User: The target is V-type ATP synthase subunit F from Candidatus Heimdallarchaeota archaeon LC_3.

Target sequence: MRITAVADEQTCTWLKMSGIGQVHPINDPSEAGDILKQLAKDIDLAIVLITPEVAKANSRIVQANLAKKDVFPIMLELPIGETSSGLQDLISSALGIEFEL

Starting minibinder: VSFEELAQIIAQAILKAIIEMYLKIKIKKQKDKKSIRAFREAAEEIKDILERAARKVDEEDDDDSKKIKRRLRRYKRAAKRAWDVAIKKLKA

Modelled complex:
Amino acid sequence: MRITAVADEQTCTWLKMSGIGQVHPINDPSEAGDILKQLAKDIDLAIVLITPEVAKANSRIVQANLAKKDVFPIMLELPIGETSSGLQDLISSALGIEFEL
Amino acid sequence: VSFEELAQIIAQAILKAIIEMYLKIKIKKQKDKKSIRAFREAAEEIKDILERAARKVDEEDDDDSKKIKRRLRRYKRAAKRAWDVAIKKLKA
């Protein structure tokens, strides 16, 4: 299964250099709706990485994807500007393991 | 955003993705062989991306990149541990 991204051009360039084979650069987050809807129906996708701006501008599409019965794809917001403290708690509660981030 | 900062952001996102995939499979009761195989394939691709990002940071040799390299190693270790635990729980 594949990983893709919908993000600004600069973020997409770095993601492609890191080995993500297909990226979808956009100039205006509010115009990402059509590609997000198309990606939500792609049965070969595991993860769609999105920026916070894309997620905010397309919250209905992101929420609809979360609510559907199929697990995949997961639209995952890149944690730009976030701290890692909440992630450690999530891992502990979900898996019952502890480690330091 | 600097390359080092973006690498850390990707590492955080990757670890979060492992947990989100696990929870969705478990909550939606989709522990079938197809869903577990998909989780494995996604996690292998995630590990490859994280390794490439870590190698890119290793090409930078300054004090700030050393702190980020240590952080990336922690995320890589956390991702492997989370992956191993999640797979074990999904097989049970």

Expert: Every structure and change in binding described here is computed, not measured.

User: The first variant makes four binder edits: p.Leu6Met and p.Gln12Lys in helix 1, and p.Ala38Leu and p.Lys56Asn in helix 2. Leu6 rests on target Trp14, Gln12 grazes target Pro79, Glu82, Ser84 and Leu87, Ala38 meets target Met1 and Phe72, and Lys56 brushes target Met17. Does it hold on as well as before?

Expert: Yes, and even better in the prediction, so it becomes the working design. Lys12 lies against target Pro79 and Leu87 and hydrogen-bonds to the Glu82 backbone, while Leu38 reaches target Arg2, Asp44 and Phe72. Met6 and Asn56 keep the old contacts. The longer reach at 12 and 38 may help, but no edit is tested alone.

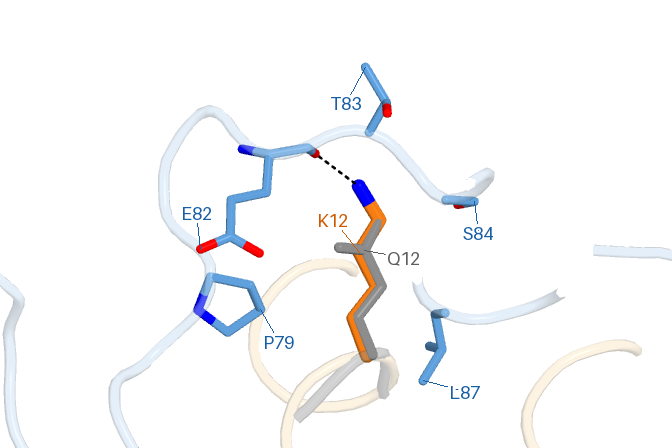
Binder edit p.Gln12Lys near target Pro79, Glu82 and Leu87, with the old side chain gray, the new one orange and target residues blue. Dashes in these pictures mark polar contacts in a single prediction; only those that persist from model to model count as bonds in the text.

User: Ile9, in helix 1, nestles against the target loop of Leu78, Pro79 and Ile80. What's the predicted effect of p.Ile9Phe?

Expert: Negative. Phe9 only skims target Pro79, and binder Lys12 loses its contact with that proline. The rigid ring probably fits this loop less well than a compact branched chain.

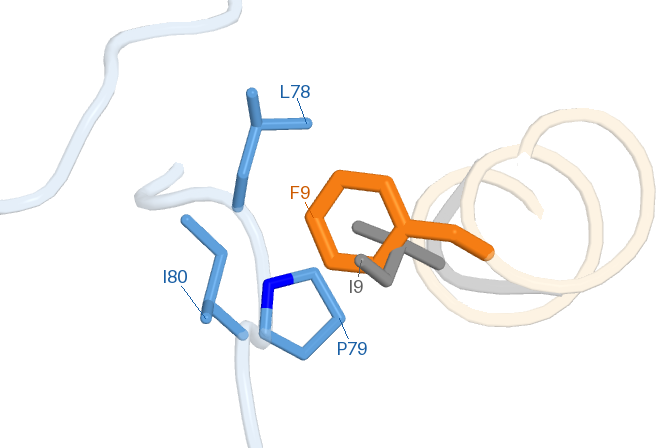
p.Ile9Phe beside target Leu78, Pro79 and Ile80.

User: Binder Leu23 touches target Ala94, and Glu45 hydrogen-bonds to the backbone of target Arg2 and Ile3. In helix 3, Val85 sits on target Leu95 and Ile97, and Ala86 grazes Leu95. What do p.Leu23Tyr, p.Glu45Tyr, p.Val85Arg and p.Ala86Asp together do to the strength of the complex?

Expert: They weaken it greatly in the prediction, and no reliable bound arrangement emerges. Putting charges beside hydrophobic residues and removing the glutamate's hydrogen bonds are both plausible causes.

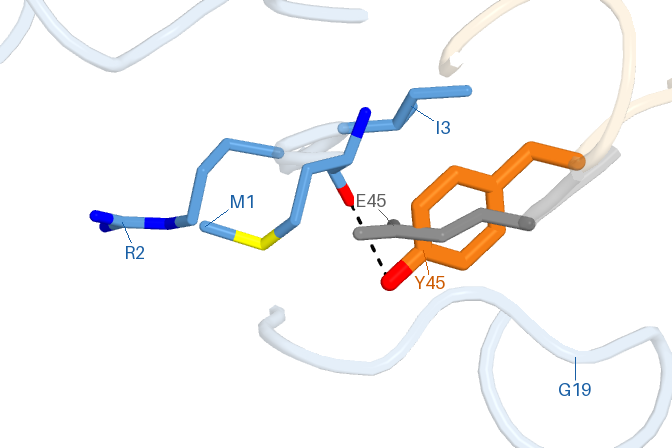
p.Glu45Tyr near target Met1, Arg2 and Ile3.

User: Met21, in helix 1, lies against target Ile47, Phe72 and Ile74. Is p.Met21Leu predicted to strengthen or weaken binding?

Expert: Neither; predicted binding stays about the same. Leucine reaches the same residues, so this patch seems to accept either hydrophobic chain. The working design keeps methionine.

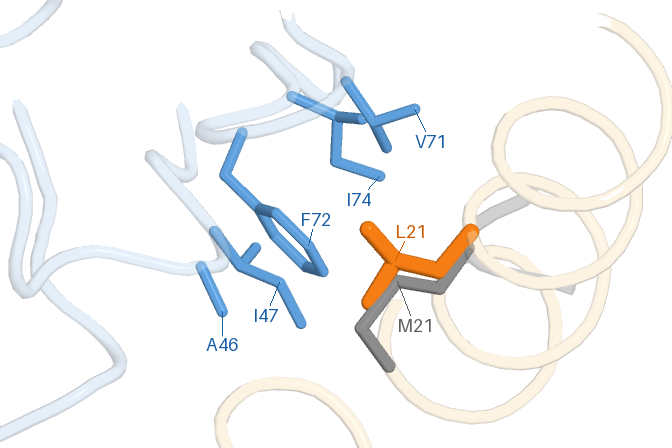
p.Met21Leu with target Ile47, Phe72 and Ile74.

User: Ile10, in helix 1, contacts target Leu15. Statement: p.Ile10Leu would impair recognition of the target. True?

Expert: Not true; predicted recognition stays steady. Leu10 also meets target Leu15, suggesting that the branch position matters little here. The edit isn't kept.

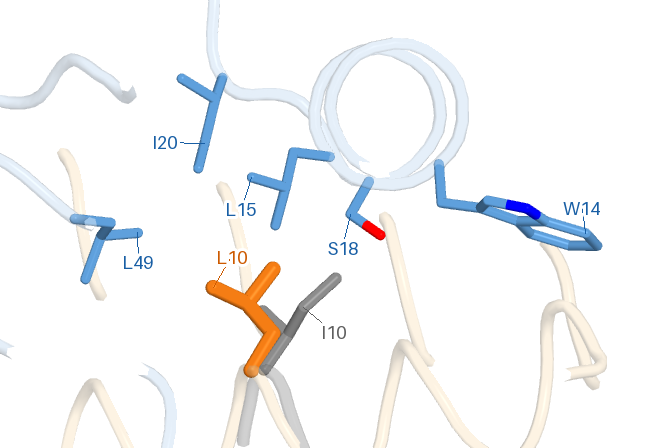
p.Ile10Leu near target Trp14, Leu15 and Ser18.

User: Now p.Met21Leu comes with p.Tyr22His and p.Ala86Leu. Met21 covers the target's Ile47 patch, Tyr22 leans on target Leu95, and Ala86 just reaches that leucine. Should this variant count as a downgrade?

Expert: Yes, a large predicted downgrade. His22 and Leu86 both touch target Leu95, but Leu21 loses target Ile47, and binder Leu23 and Lys89 lose target Ala94 and Leu95, respectively. Since p.Met21Leu alone is neutral, suspicion falls on the more polar histidine, crowding by Leu86, or the combination.

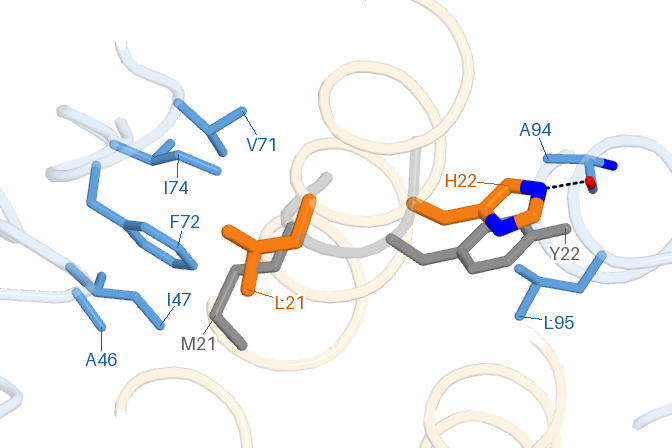
p.Met21Leu and p.Tyr22His with target Ile47, Phe72, Ile74 and Leu95.

User: Ala17, in helix 1, touches target Ile47. Does the p.Ala17Gly variant still hold on as well?

Expert: Yes, just as well by prediction. Glycine has only faint contact with target Ile47, Ile74 and Leu76, so the methyl group apparently contributes little. Alanine stays.

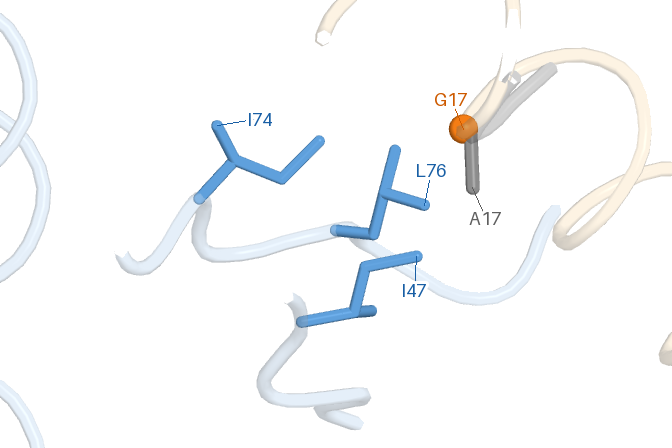
p.Ala17Gly facing target Ile47, Ile74 and Leu76.

User: Ala78, in helix 3, rests on target Phe99. What's the expected effect of p.Ala78His?

Expert: Neutral. His78 keeps that contact and adds a hydrogen bond to the backbone of target Glu100. A bond near the end of the target chain, probably exposed to water, may be worth little. The working design is unchanged.

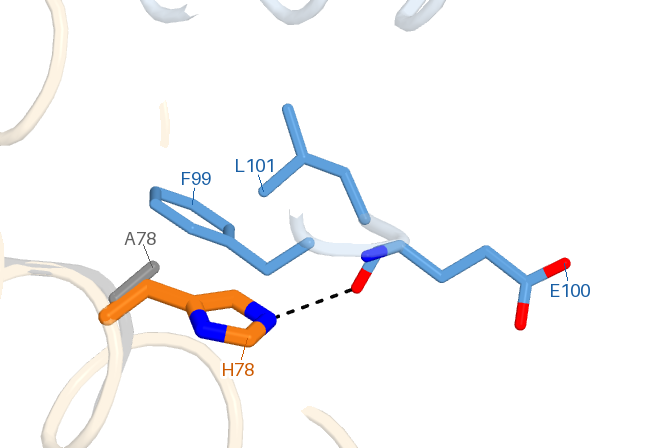
p.Ala78His alongside target Phe99, Glu100 and Leu101.

User: The next variant has p.Met21Glu, p.Lys28Arg and p.Ser35Arg. Met21 occupies its hydrophobic patch, Lys28 touches target Val71 and hydrogen-bonds to the backbone of target Lys68 and Asp70, and Ser35 brushes target Phe72. What happens to the strength of the complex?

Expert: It is predicted to fall sharply, with no dependable placement of the binder. Burying glutamate where methionine and leucine both fit is a likely cost, though either arginine could contribute.

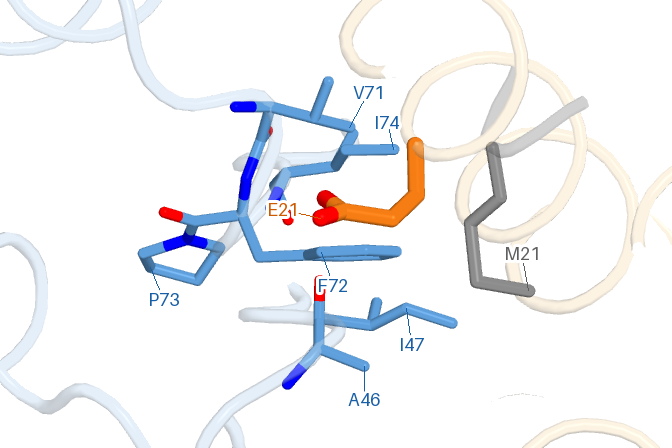
p.Met21Glu, overlaid on the working design's pose, near target Ile47, Phe72 and Ile74.

User: Binder Ala13 touches target Pro79. Binder Arg37 sits near the like-charged target Arg2, with which Glu41 forms a salt bridge. Binder Arg81 meets target Ile97 and the Glu98 backbone. Are p.Ala13Val, p.Arg37Tyr, p.Glu41Lys and p.Arg81Phe together predicted to strengthen or weaken binding?

Expert: Predicted to weaken it. Val13 adds target Leu49, Leu76 and Leu78, and Phe81 lies on target Ile97 and Phe99, but Tyr37 finds no lasting partner and Lys41 only grazes target Met1. Losing the salt bridge and the Glu98 hydrogen bond may outweigh the added hydrophobic contact.

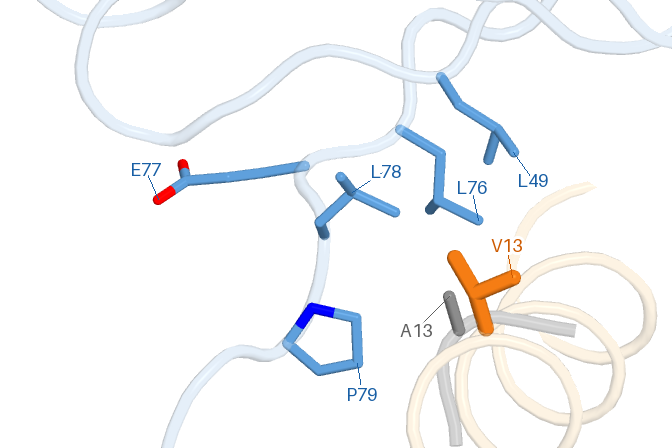
p.Ala13Val among target Leu49, Leu76, Leu78 and Pro79.

User: Arg52, in helix 2, lies over target Ser18 and Gly19. Statement: p.Arg52Tyr would impair recognition. True?

Expert: Not true; recognition is expected to hold steady. Tyr52 covers both and adds target Met17, while binder Ile49 loses target Ser18. The positive charge seems dispensable, but with no gain, arginine stays.

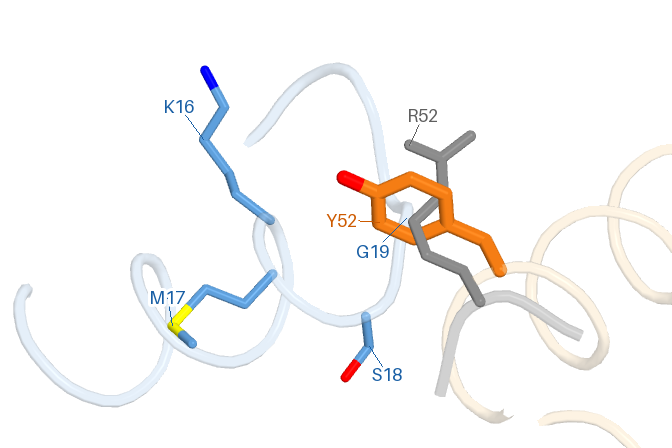
p.Arg52Tyr over target Met17, Ser18 and Gly19.

User: Lys24, in helix 1, runs along target Val71 and Ile74. Would p.Lys24Ile be a downgrade?

Expert: No, essentially a lateral move in the prediction, and it isn't kept. Ile24 adds target Leu66, but other contacts come and go along helix 1. Extra hydrophobic surface here brings no evident benefit.

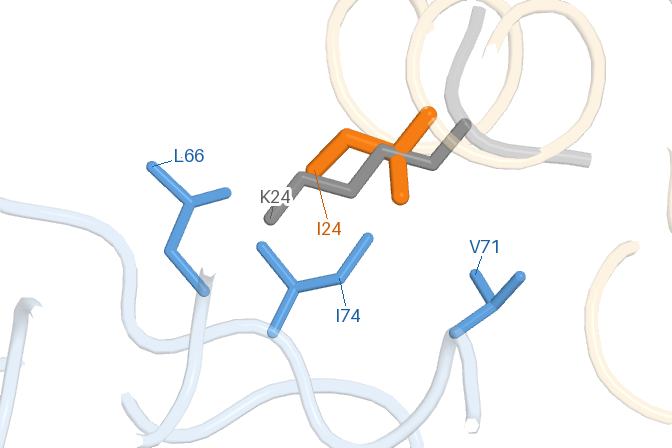
p.Lys24Ile with target Leu66, Val71 and Ile74.

User: Back to Arg37 in helix 2, close to the positive target Arg2. Does the p.Arg37Met variant hold on as well?

Expert: Yes, the modelled hold is unchanged. Met37 only brushes target Arg2. Removing the like charge gains nothing, perhaps because water already screens it, and arginine remains.

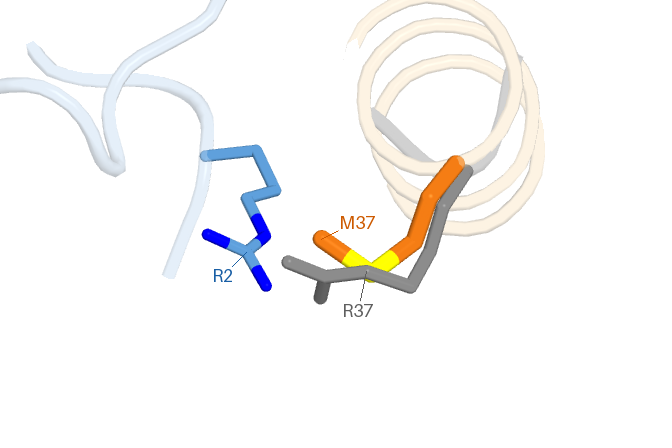
p.Arg37Met next to target Arg2.

User: Binder Ala7 has no regular target partner, Ser35 skims target Phe72, and Val85 sits on target Leu95 and Ile97. What's the predicted effect of p.Ala7Gln, p.Ser35Asn and p.Val85Ile?

Expert: Positive, and this becomes the working design. Gln7 hydrogen-bonds to target Ser18, Asn35 settles against target Val71 and Phe72, and Ile85 keeps valine's partners. Binder Ala82 also gains target Phe99. Each larger side chain may fill a little spare room, but their shares can't be separated.

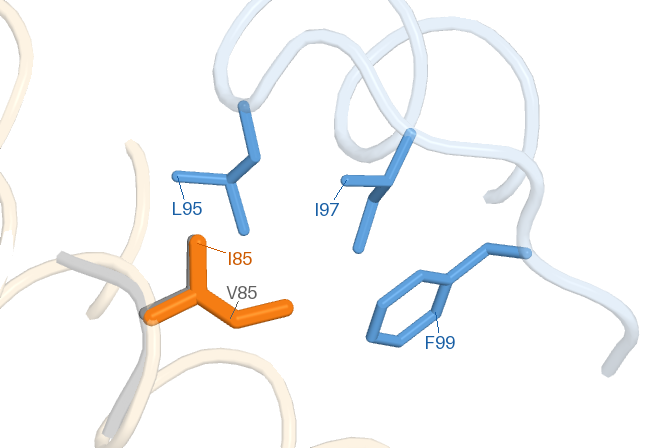
p.Val85Ile near target Leu95, Ile97 and Phe99.

User: Lys24 still lies along target Val71 and Ile74. What does p.Lys24Gln do to the strength of the complex?

Expert: It strengthens it in the prediction and joins the working design. Gln24 retains only target Ile74, and binder Asn35 also loses target Val71, so the contacts don't explain the gain. Nor does charge removal alone seem enough, since isoleucine is neutral in the earlier background.

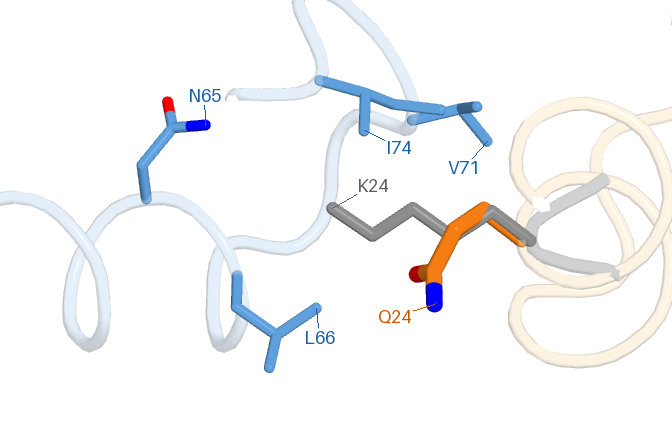
p.Lys24Gln near target Leu66, Val71 and Ile74.

User: In helix 1, Lys12 bonds to the target Glu82 backbone and touches Leu87, Ala13 meets target Pro79, and Ile25 rests on target Val71 and Phe72. Should p.Lys12Arg, p.Ala13Glu and p.Ile25Thr strengthen or weaken binding?

Expert: They are predicted to weaken it greatly. Arg12 keeps target Leu87 but loses the hydrogen bond, Glu13 puts a charge against target Leu78 and Pro79, and Thr25 hardly reaches target Val71. Any of these could be costly.

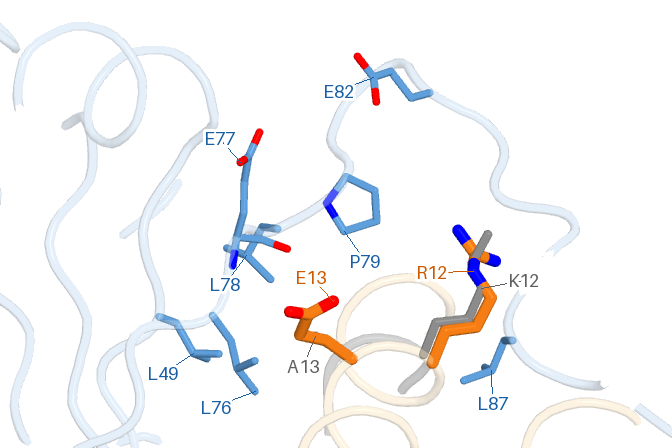
p.Ala13Glu and p.Lys12Arg with target Leu78, Pro79, Glu82 and Leu87.

User: Binder Gln24 touches target Ile74. Lys28 now bonds to the backbone of target Leu66, Lys68 and Asp70, and Glu45 to that of target Arg2 and Ile3. Statement: p.Gln24Phe, p.Lys28Leu and p.Glu45Phe would impair recognition. True?

Expert: True, predicted recognition is severely impaired. Phe24 spreads over target Leu66, Val71 and Ile74, but Leu28 makes no lasting contact and Phe45 keeps only target Ile3. Neither replacement side chain can hydrogen-bond to the backbone, which probably matters more than the added surface.

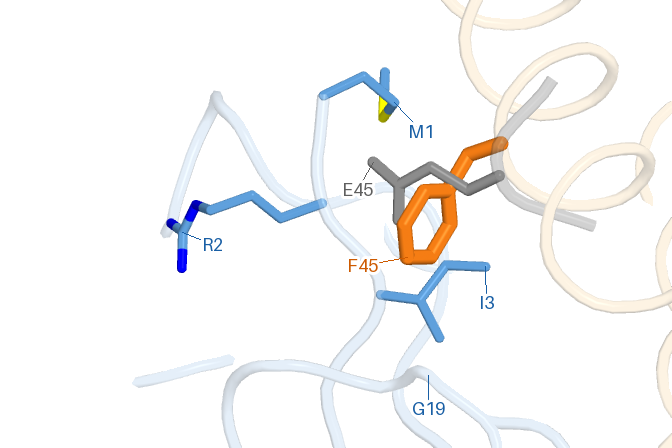
p.Glu45Phe near target Met1, Arg2 and Ile3.

User: Binder Phe3 lies on target Trp14 and Met17, Lys28 holds the target loop's backbone, Ala42 grazes target Arg2, Ile3 and Ala46, and Ile85 contacts target Leu95 and Ile97. Is a variant with p.Phe3Leu, p.Lys28Ala, p.Ala42Gly and p.Ile85Leu a downgrade?

Expert: Yes, a steep predicted downgrade. Leu3 loses target Met17, Leu85 loses target Ile97, and Ala28 cannot make lysine's hydrogen bonds. Binder Gln7 also lets go of target Ser18. Gly42 stays in marginal contact and may loosen helix 2. The losses probably add up.

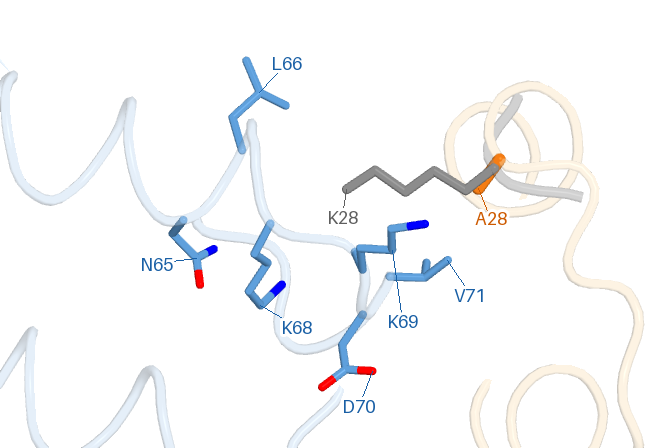
p.Lys28Ala beside target Leu66, Lys68, Asp70 and Val71.

User: Met6, in helix 1, rests on target Trp14. Does the p.Met6Phe variant hold on as well as before?

Expert: Yes, and even better by prediction, so the edit is kept. Phe6 touches target Thr11 and Leu15 as well as Trp14, although binder Val1 loses that tryptophan. The broad ring likely covers this face of the target helix more fully than methionine does.

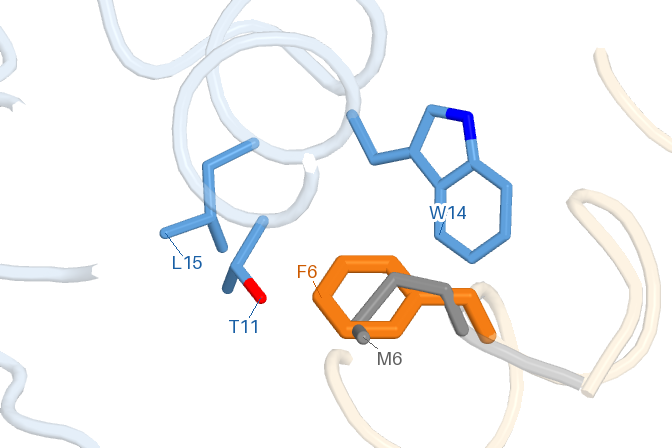
p.Met6Phe against target Thr11, Trp14 and Leu15.

User: Which design is best overall?

Expert: The working design as it now stands, with a confidently modelled interface and far better predicted binding than the start. It carries p.Leu6Phe (by way of methionine), p.Ala7Gln, p.Gln12Lys, p.Lys24Gln, p.Ser35Asn, p.Ala38Leu, p.Lys56Asn and p.Val85Ile.

Its sequence: VSFEEFQQIIAKAILKAIIEMYLQIKIKKQKDKKNIRLFREAAEEIKDILERAARNVDEEDDDDSKKIKRRLRRYKRAAKRAWDIAIKKLKA

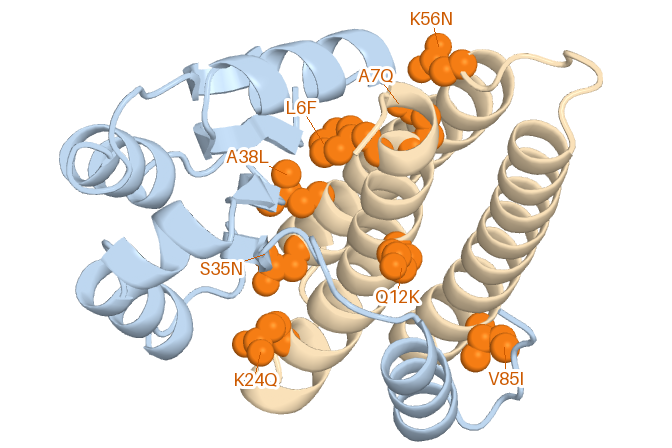
The whole final complex, with the target pale blue, the binder pale orange and side chains that differ from the start as orange spheres.

User: So what does this target want from a binder?

Expert: The predictions favor well-fitted hydrophobic side chains, led by helix 1. That means aromatics at binder positions 3 and 6 over target Trp14, isoleucine at 9 against the target's Pro79 loop, and methionine or leucine at 21 on target Ile47, Phe72 and Ile74, with binder Ile25 alongside. Binder Ile19, Tyr22, Leu23 and Ile85 cover the region around target Leu95.

They also favor polar anchors: binder Lys12, Lys28 and Glu45 on the target backbone, Glu41 paired with target Arg2, and Gln7 on target Ser18. Evidence for these comes from grouped edits, so their individual importance is uncertain. Glutamine is favored at 24 for reasons the contacts don't reveal, while positions 10, 17, 37, 52 and 78 tolerate the single edits tried.

The predictions argue against phenylalanine at 9 and, less directly, against charges on the hydrophobic patches at 13, 21, 85 and 86 or replacing the anchors. More contact alone is not enough: the predicted preference is for side chains that fit their patch and leave the backbone hydrogen bonds intact.